# Designing a minibinder for an Aspergillus heterokaryon incompatibility domain-containing protein

Target sequence: MNSRLTVLIYRAETDEPCHWAIWIKDANAKSIVLQVGLNKDGYCVEEPIFRDPLLSKRIKHAVYCGTIPSGEQDLALSIIQNYPVNNESATWNCQAWIMEVLEGMEQTGLLHIAPGSRTTLGSMRQKV

Starting binder: QSLSGLAFNIGVKNKPKHTKAFKKLAKKYKLKANDGVLYLPDVTEEQLDKFFDELAEEYERLRQ

Here is the predicted structure of the unmutated complex.
């Protein structure tokens, strides 16, 4: 069974950009959440969260982005967790990270992108 | 009184098979949708998971 990938968009409490995260539902129906966080040293890829994210009351939107082919999940998780962050750009953020990850996964064939998802996410991008 | 909304990517104009599949599955799982956005005041986790699983399967079938 293929894994599915959805981007979660969380409510912001201020006028800052909304937080985005990757939600993967794996072949065993387990949820994995992947995201970057901001600490005193800049953005970093956080440890995966193994919980159903739909229990959060902070989710504002979810955008279905496609499937990861059967047998490619471990490679995809490794690529996402090791995808570069950019702490040298003042305008780069978690939303940029997700767009770059999705593009890289699509280009390598690890993600069968859902039609229209890139346009939808692009229209939701927020500047710093 | 905020609603948790899920925005689904039916924004690819002129892809009627994907739009039809989205609408059919939203109706099947009794999800309220408007312009590709689901509204989730009383939806269970199981209901959403089934919707997403079937949407992913149908979109993969349509990809061929």
């Amino acid at each position: 069974m293929n894994s599915r990938l959805t981007v979660l968009i969380y409510r912001a409490e201020t006028d800052e950009p909304c937080h985005w995260a990757i939600w993967i539902k794996d072949a065993n129906a387990k949820s994995i959440v992947l995201q970057v966080g901001l600490n005193k040293d800049g953005y970093c890829v956080e440890e995966p969260i193994f919980r159903d994210p739909l229990l959060s009351k902070r989710i504002k939107h979810a955008v279905y982005c496609g499937t990861i082919p059967s047998g490619e999940q471990d490679l995809a998780l490794s690529i996402i967790q090791n995808y570069p962050v950019n702490n040298e750009s003042a305008t780069w953020n978690c939303q940029a990270w997700i767009m770059e990850v999705l593009e890289g996964m699509e280009q390598t064939g690890l993600l069968h992108i859902a039609p229209g998802s890139r346009t939808t996410l692009g229209s939701m991008r927020q500047k710093v | 009184q905020s609603l948790s909304g899920l925005a689904f990517n039916i924004g690819v104009k002129n892809k009627p098979k994907h739009t039809k599949a989205f609408k059919k599955l939203a109706k099947k799982y009794k999800l309220k949708a408007n312009d590709g956005v689901l509204y989730l005041p009383d939806v269970t986790e199981e209901q959403l998971d089934k919707f997403f699983d079937e949407l992913a399967e149908e979109y993969e079938r349509l990809r061929q």

All structures and outcomes here come from computation, not from experiment.

## L55E and E57S

Q: The starting binder, our first parent, has no reliable placement on the target, so its contacts are unknown. What follows from L55E and E57S in its second helix?

A: Predicted affinity decreases. The placement stays uncertain, so contacts cannot explain why.

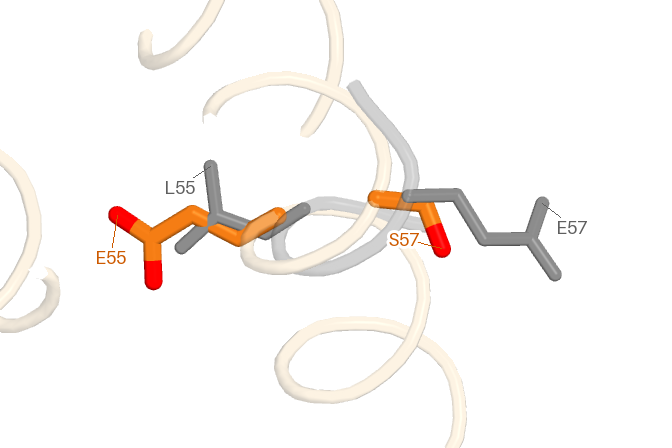
L55E and E57S, with no target residue near enough to draw; close-ups show old side chains gray, new ones orange and target residues blue. Only one of the repeated predictions is pictured each time, with dashes for its possible hydrogen bonds; only those that persist from model to model count as bonds in the text.

## F8L and D49L

Q: What about F8L in the binder's first strand with D49L in its second helix, both without known partners?

A: The design ranks about level, and the parent stays. L49 lies against target W23, K25 and L54, but L8 finds no consistent contact.

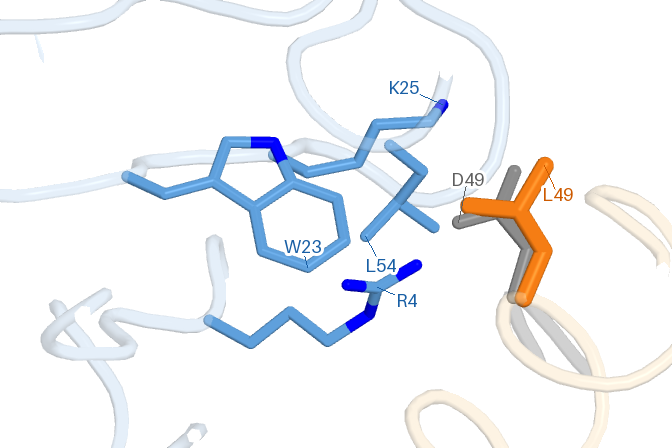
D49L with target R4, W23, K25 and L54.

## Y59K

Q: Binder Y59, also in the second helix, has no established contacts. How does lysine fare there?

A: It is predicted to bind worse. With the docking still unresolved, the cause is unclear.

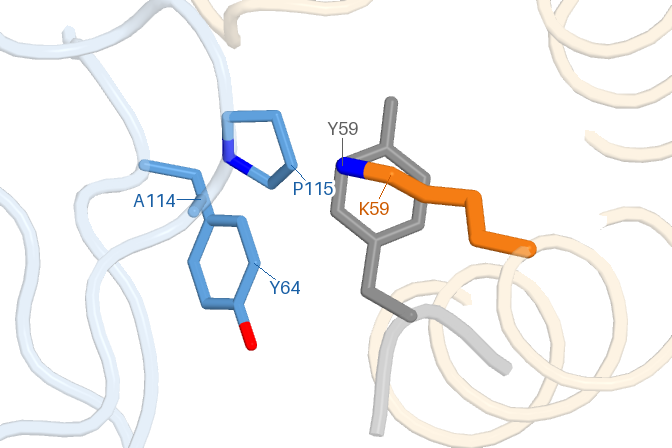
Y59K with target Y64, A114 and P115.

## A56E

Q: Does A56E, adding a charge to that same unplaced helix, matter?

A: Predicted affinity is essentially unchanged. No dependable pose emerges, and the change is dropped.

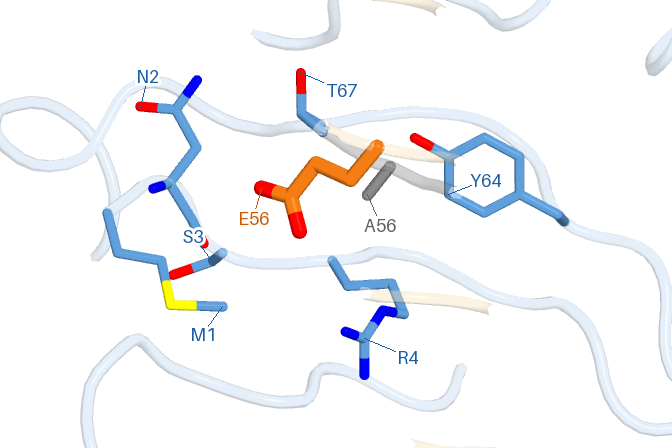
A56E with target M1, N2, S3, R4, Y64 and T67.

## A56S and E60P

Q: What if that helix takes A56S and E60P, again with no known contacts?

A: The pair is expected to hurt. The pose remains uncertain; proline may disrupt the helix, but its effect is not isolated.

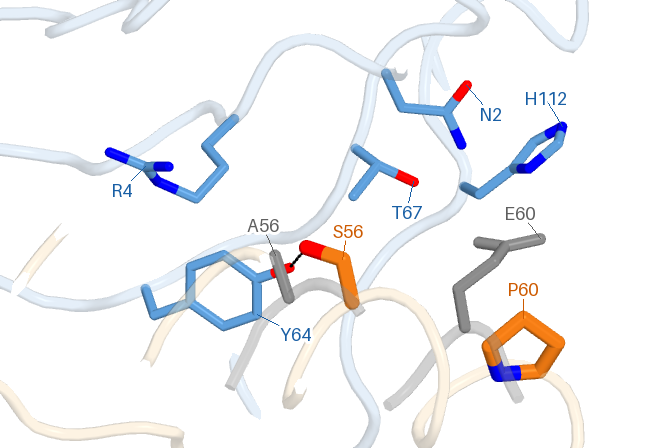
A56S and E60P with target N2, R4, Y64, T67 and H112.

## K15Y

Q: Binder K15 sits in a loop, with no identifiable partner. What does tyrosine do?

A: Predicted affinity increases, and K15Y enters the parent. The binder now has a credible pose, with Y15 against target P115. Aromatic rings stack well on proline, which may provide an anchor.

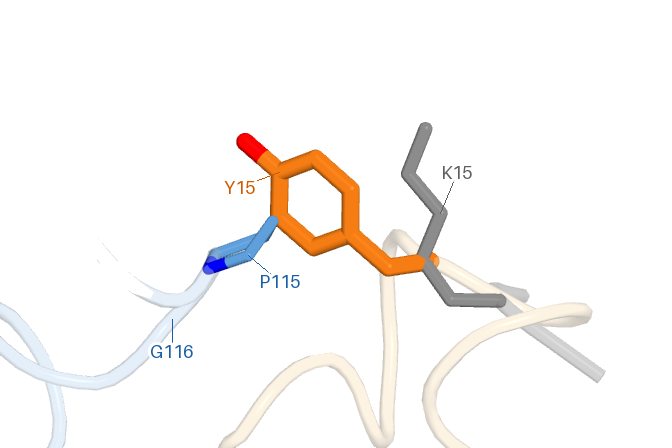
K15Y with target P115 and G116.

## Y59F

Q: Binder Y59 now rests against target Y64, A114 and P115. What happens without its hydroxyl?

A: Y59F is predicted to strengthen binding and is kept. F59 has the same partners, a largely nonpolar patch that plausibly prefers a plain ring. The binder also shifts: its F8 gains target T6, W23 and A62, while its L40 leaves target I59 and its E45 and L48 leave target L54.

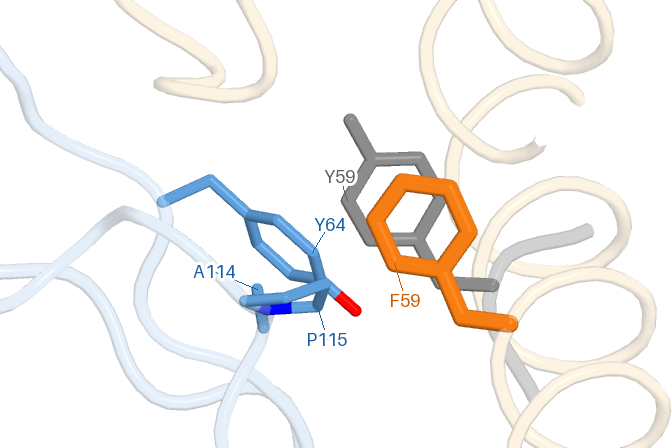
Y59F with target Y64, A114 and P115.

## V12W and D53L

Q: Binder loop residue V12 grazes target P115, and helical D53 contacts target M1. How do V12W and D53L fare?

A: Predicted affinity decreases sharply. W12 still only grazes P115, and L53 just brushes target R4. The pose moves, taking binder F8 off target T6 and W23. New contacts elsewhere apparently fail to compensate, and either change could be responsible.

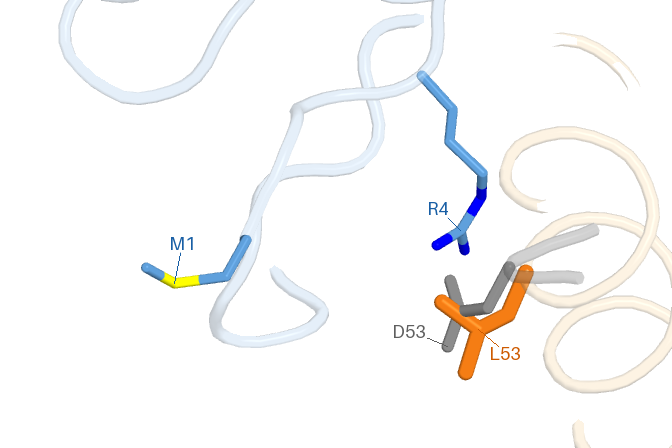
D53L with target M1 and R4.

## Y15D

Q: In the parent, Y15 covers target P115 and G116. What does aspartate do there?

A: Y15D is predicted to weaken binding. D15 hardly reaches P115, and other contacts go, including binder F59 with target A114. Like the original lysine, aspartate is charged and lacks a ring, suggesting that this spot favors a broad, uncharged surface.

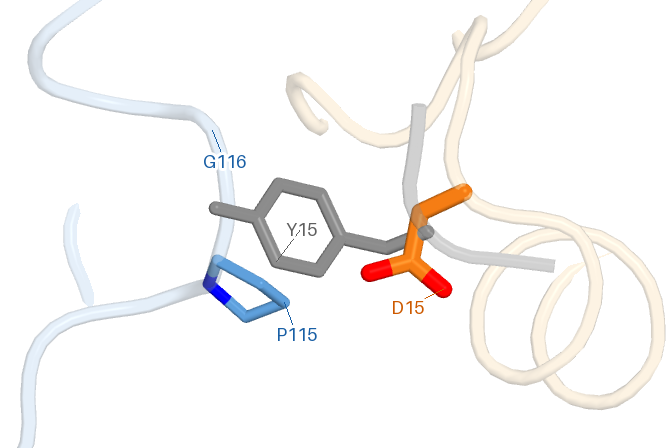
Y15D with target P115 and G116.

## N9L, G11S and D53E

Q: Binder strand residue N9 contacts target V63 and forms backbone hydrogen bonds with A62 and Y64. Binder G11 skims target P115, G116, S117 and T120, and binder D53 meets target M1. What do N9L, G11S and D53E bring?

A: The design ranks higher and becomes the parent. L9 keeps the backbone bonds and lies against target H61 as well as V63. S11 meets target G116 and hydrogen-bonds to T120, while E53 stays on M1. Added nonpolar contact and the new bond may both contribute, but this design cannot separate them.

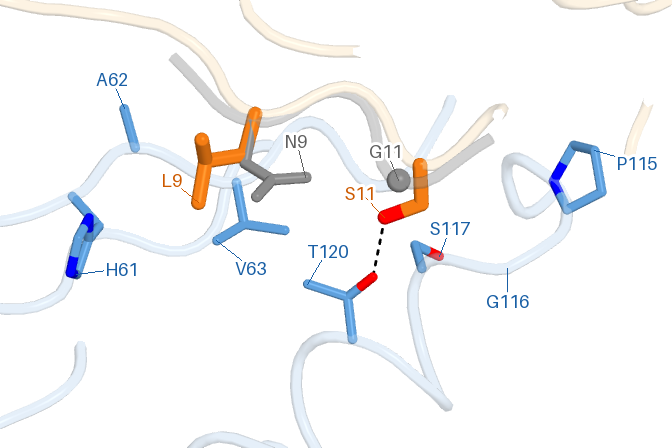
N9L and G11S with target H61, A62, V63, P115, G116, S117 and T120.

## F52Y

Q: Binder F52, in the second helix, leans on target R4 and Y64. What does adding a hydroxyl do?

A: F52Y is predicted to bind much worse. Y52 keeps both neighbors, but the pose shifts and contacts disappear, including binder F8 with target T6 and binder S11 with target G116. Perhaps the hydroxyl cannot fit without displacing the binder.

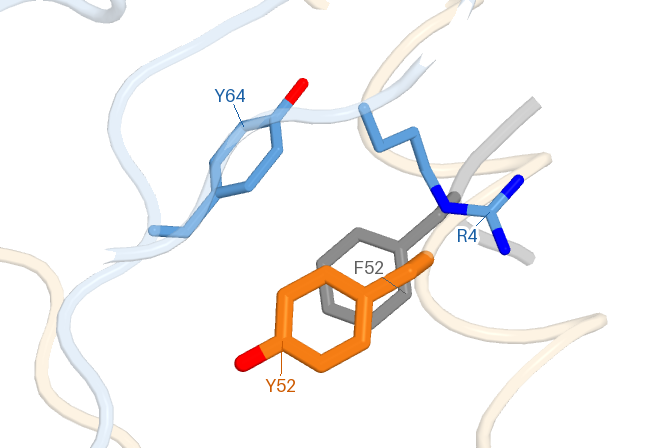
F52Y with target R4 and Y64.

## E45H

Q: Binder E45, in the same helix, forms a salt bridge with target K25 but sits near negatively charged target D52. How does histidine compare?

A: Predicted affinity holds roughly steady, so E45 remains. H45 hydrogen-bonds to K25 and D52 and touches target L54. These contacts and the relieved repulsion may offset the lost salt bridge.

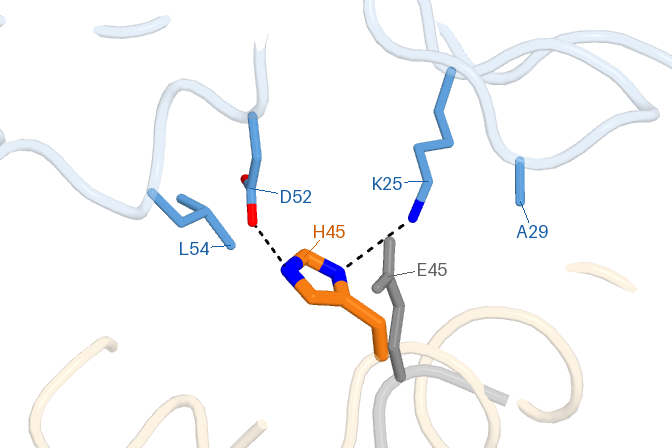
E45H with target K25, A29, D52 and L54.

## L3M and P41E

Q: Binder L3 touches target L54, while binder P41 has no lasting contact. What comes of the loop changes L3M and P41E?

A: Together they are expected to help, and both join the parent. Neither new residue holds a consistent target contact, so the contacts leave the gain unexplained.

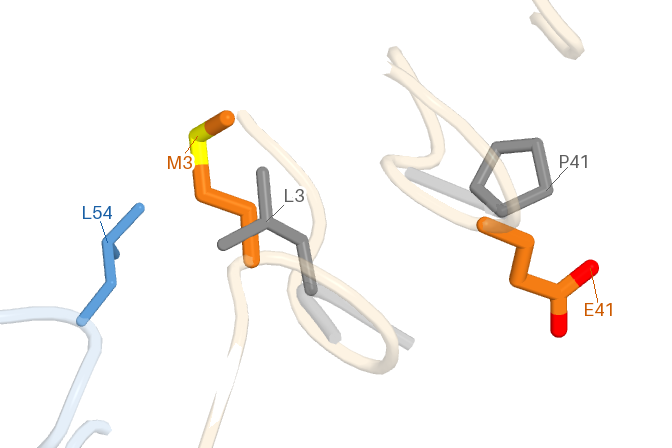
L3M and P41E with target L54.

## S11A

Q: Binder S11 nestles against target G116, hydrogen-bonding to its backbone and to target T120. What happens with alanine?

A: Predicted affinity decreases steeply. A11 makes neither bond and only brushes G116. The binder shifts, and its F8 loses target T6, W23 and A62. The serine hydroxyl probably helps hold the pose.

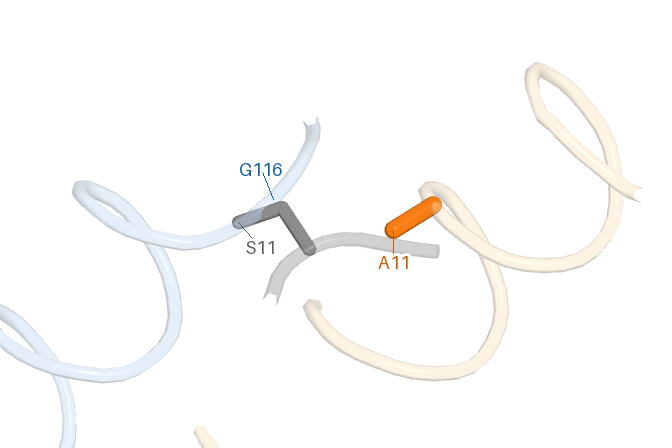
S11A with target G116.

## S11A, V43I and E45H

Q: Binder loop residue V43 has no regular partner, S11 bonds to target G116 and T120, and E45 pairs with target K25. What if S11A comes with V43I and E45H?

A: The design ranks lower than the parent. A11 touches T120 without hydrogen bonding, I43 finds no stable partner, and H45 bonds to target D52. Binder R63 also loses its bond to the backbone of target I113. Given S11A's result alone, the missing hydroxyl is the likeliest cause.

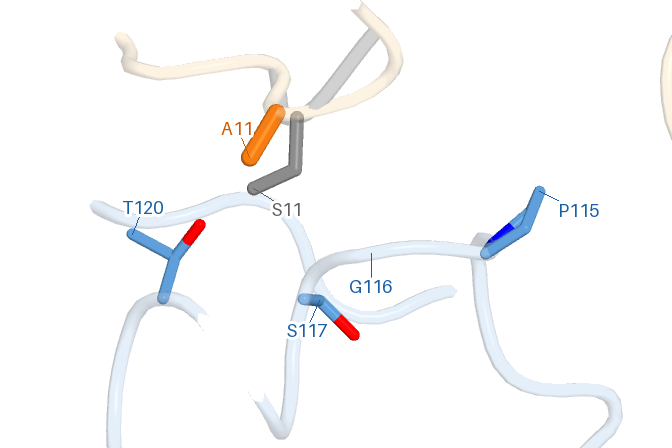
S11A with target P115, G116, S117 and T120.

## I10L

Q: Binder I10, just past the first strand, sits against target Y64. How does its isomer leucine do?

A: I10L is predicted to weaken binding greatly. L10 still meets Y64, and binder S11 gains contact with target T120, but binder R63 loses its bond to target I113. These differences hardly explain so large a drop; isoleucine's branching near the backbone may suit the local shape.

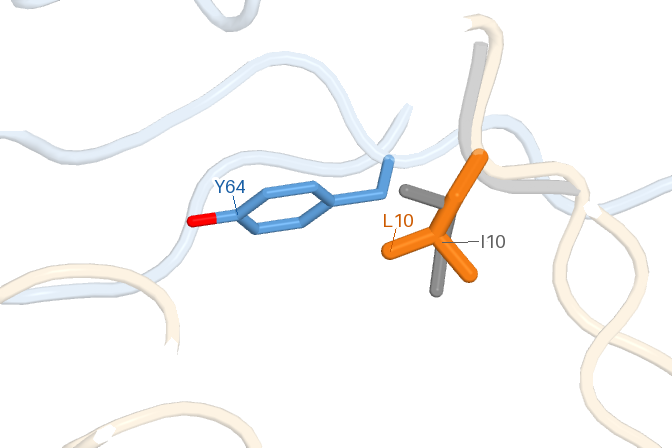
I10L with target Y64.

## The resulting design

The best design carries L3M, N9L, G11S, K15Y, P41E, D53E and Y59F. It ranks far higher than the start and has a confidently predicted interface.

Final binder: QSMSGLAFLISVKNYPKHTKAFKKLAKKYKLKANDGVLYLEDVTEEQLDKFFEELAEEFERLRQ

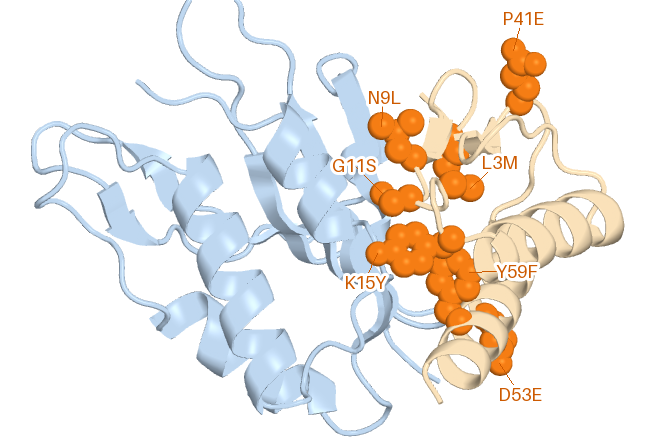
The final complex, with the target pale blue, the binder pale orange and side chains that differ from the start as orange spheres.

## What this target wants

The predictions favor a binder strand paired with the backbone of target A62 and Y64, with nonpolar side chains alongside: binder F8 against target T6, W23 and A62, and binder L9 against target H61 and V63. Binder I10, F52, L55 and F59 gather around target Y64, and exact shape appears to matter: isoleucine at 10, and phenylalanine over tyrosine at 52 and 59.

At the target's P115–G116 loop, they favor an aromatic ring at binder position 15 and a serine at 11 that bonds to G116 and T120. Polar contacts complete the modelled interface: binder D49 with target R4 and K25, binder E45 with target K25, binder E60 with target H112, and binder R63 with target I113. Position 45 tolerates histidine.

The predictions argue against charged residues at binder positions 15 and 59, losing the hydroxyl at 11, adding one at 52, and leucine at 10.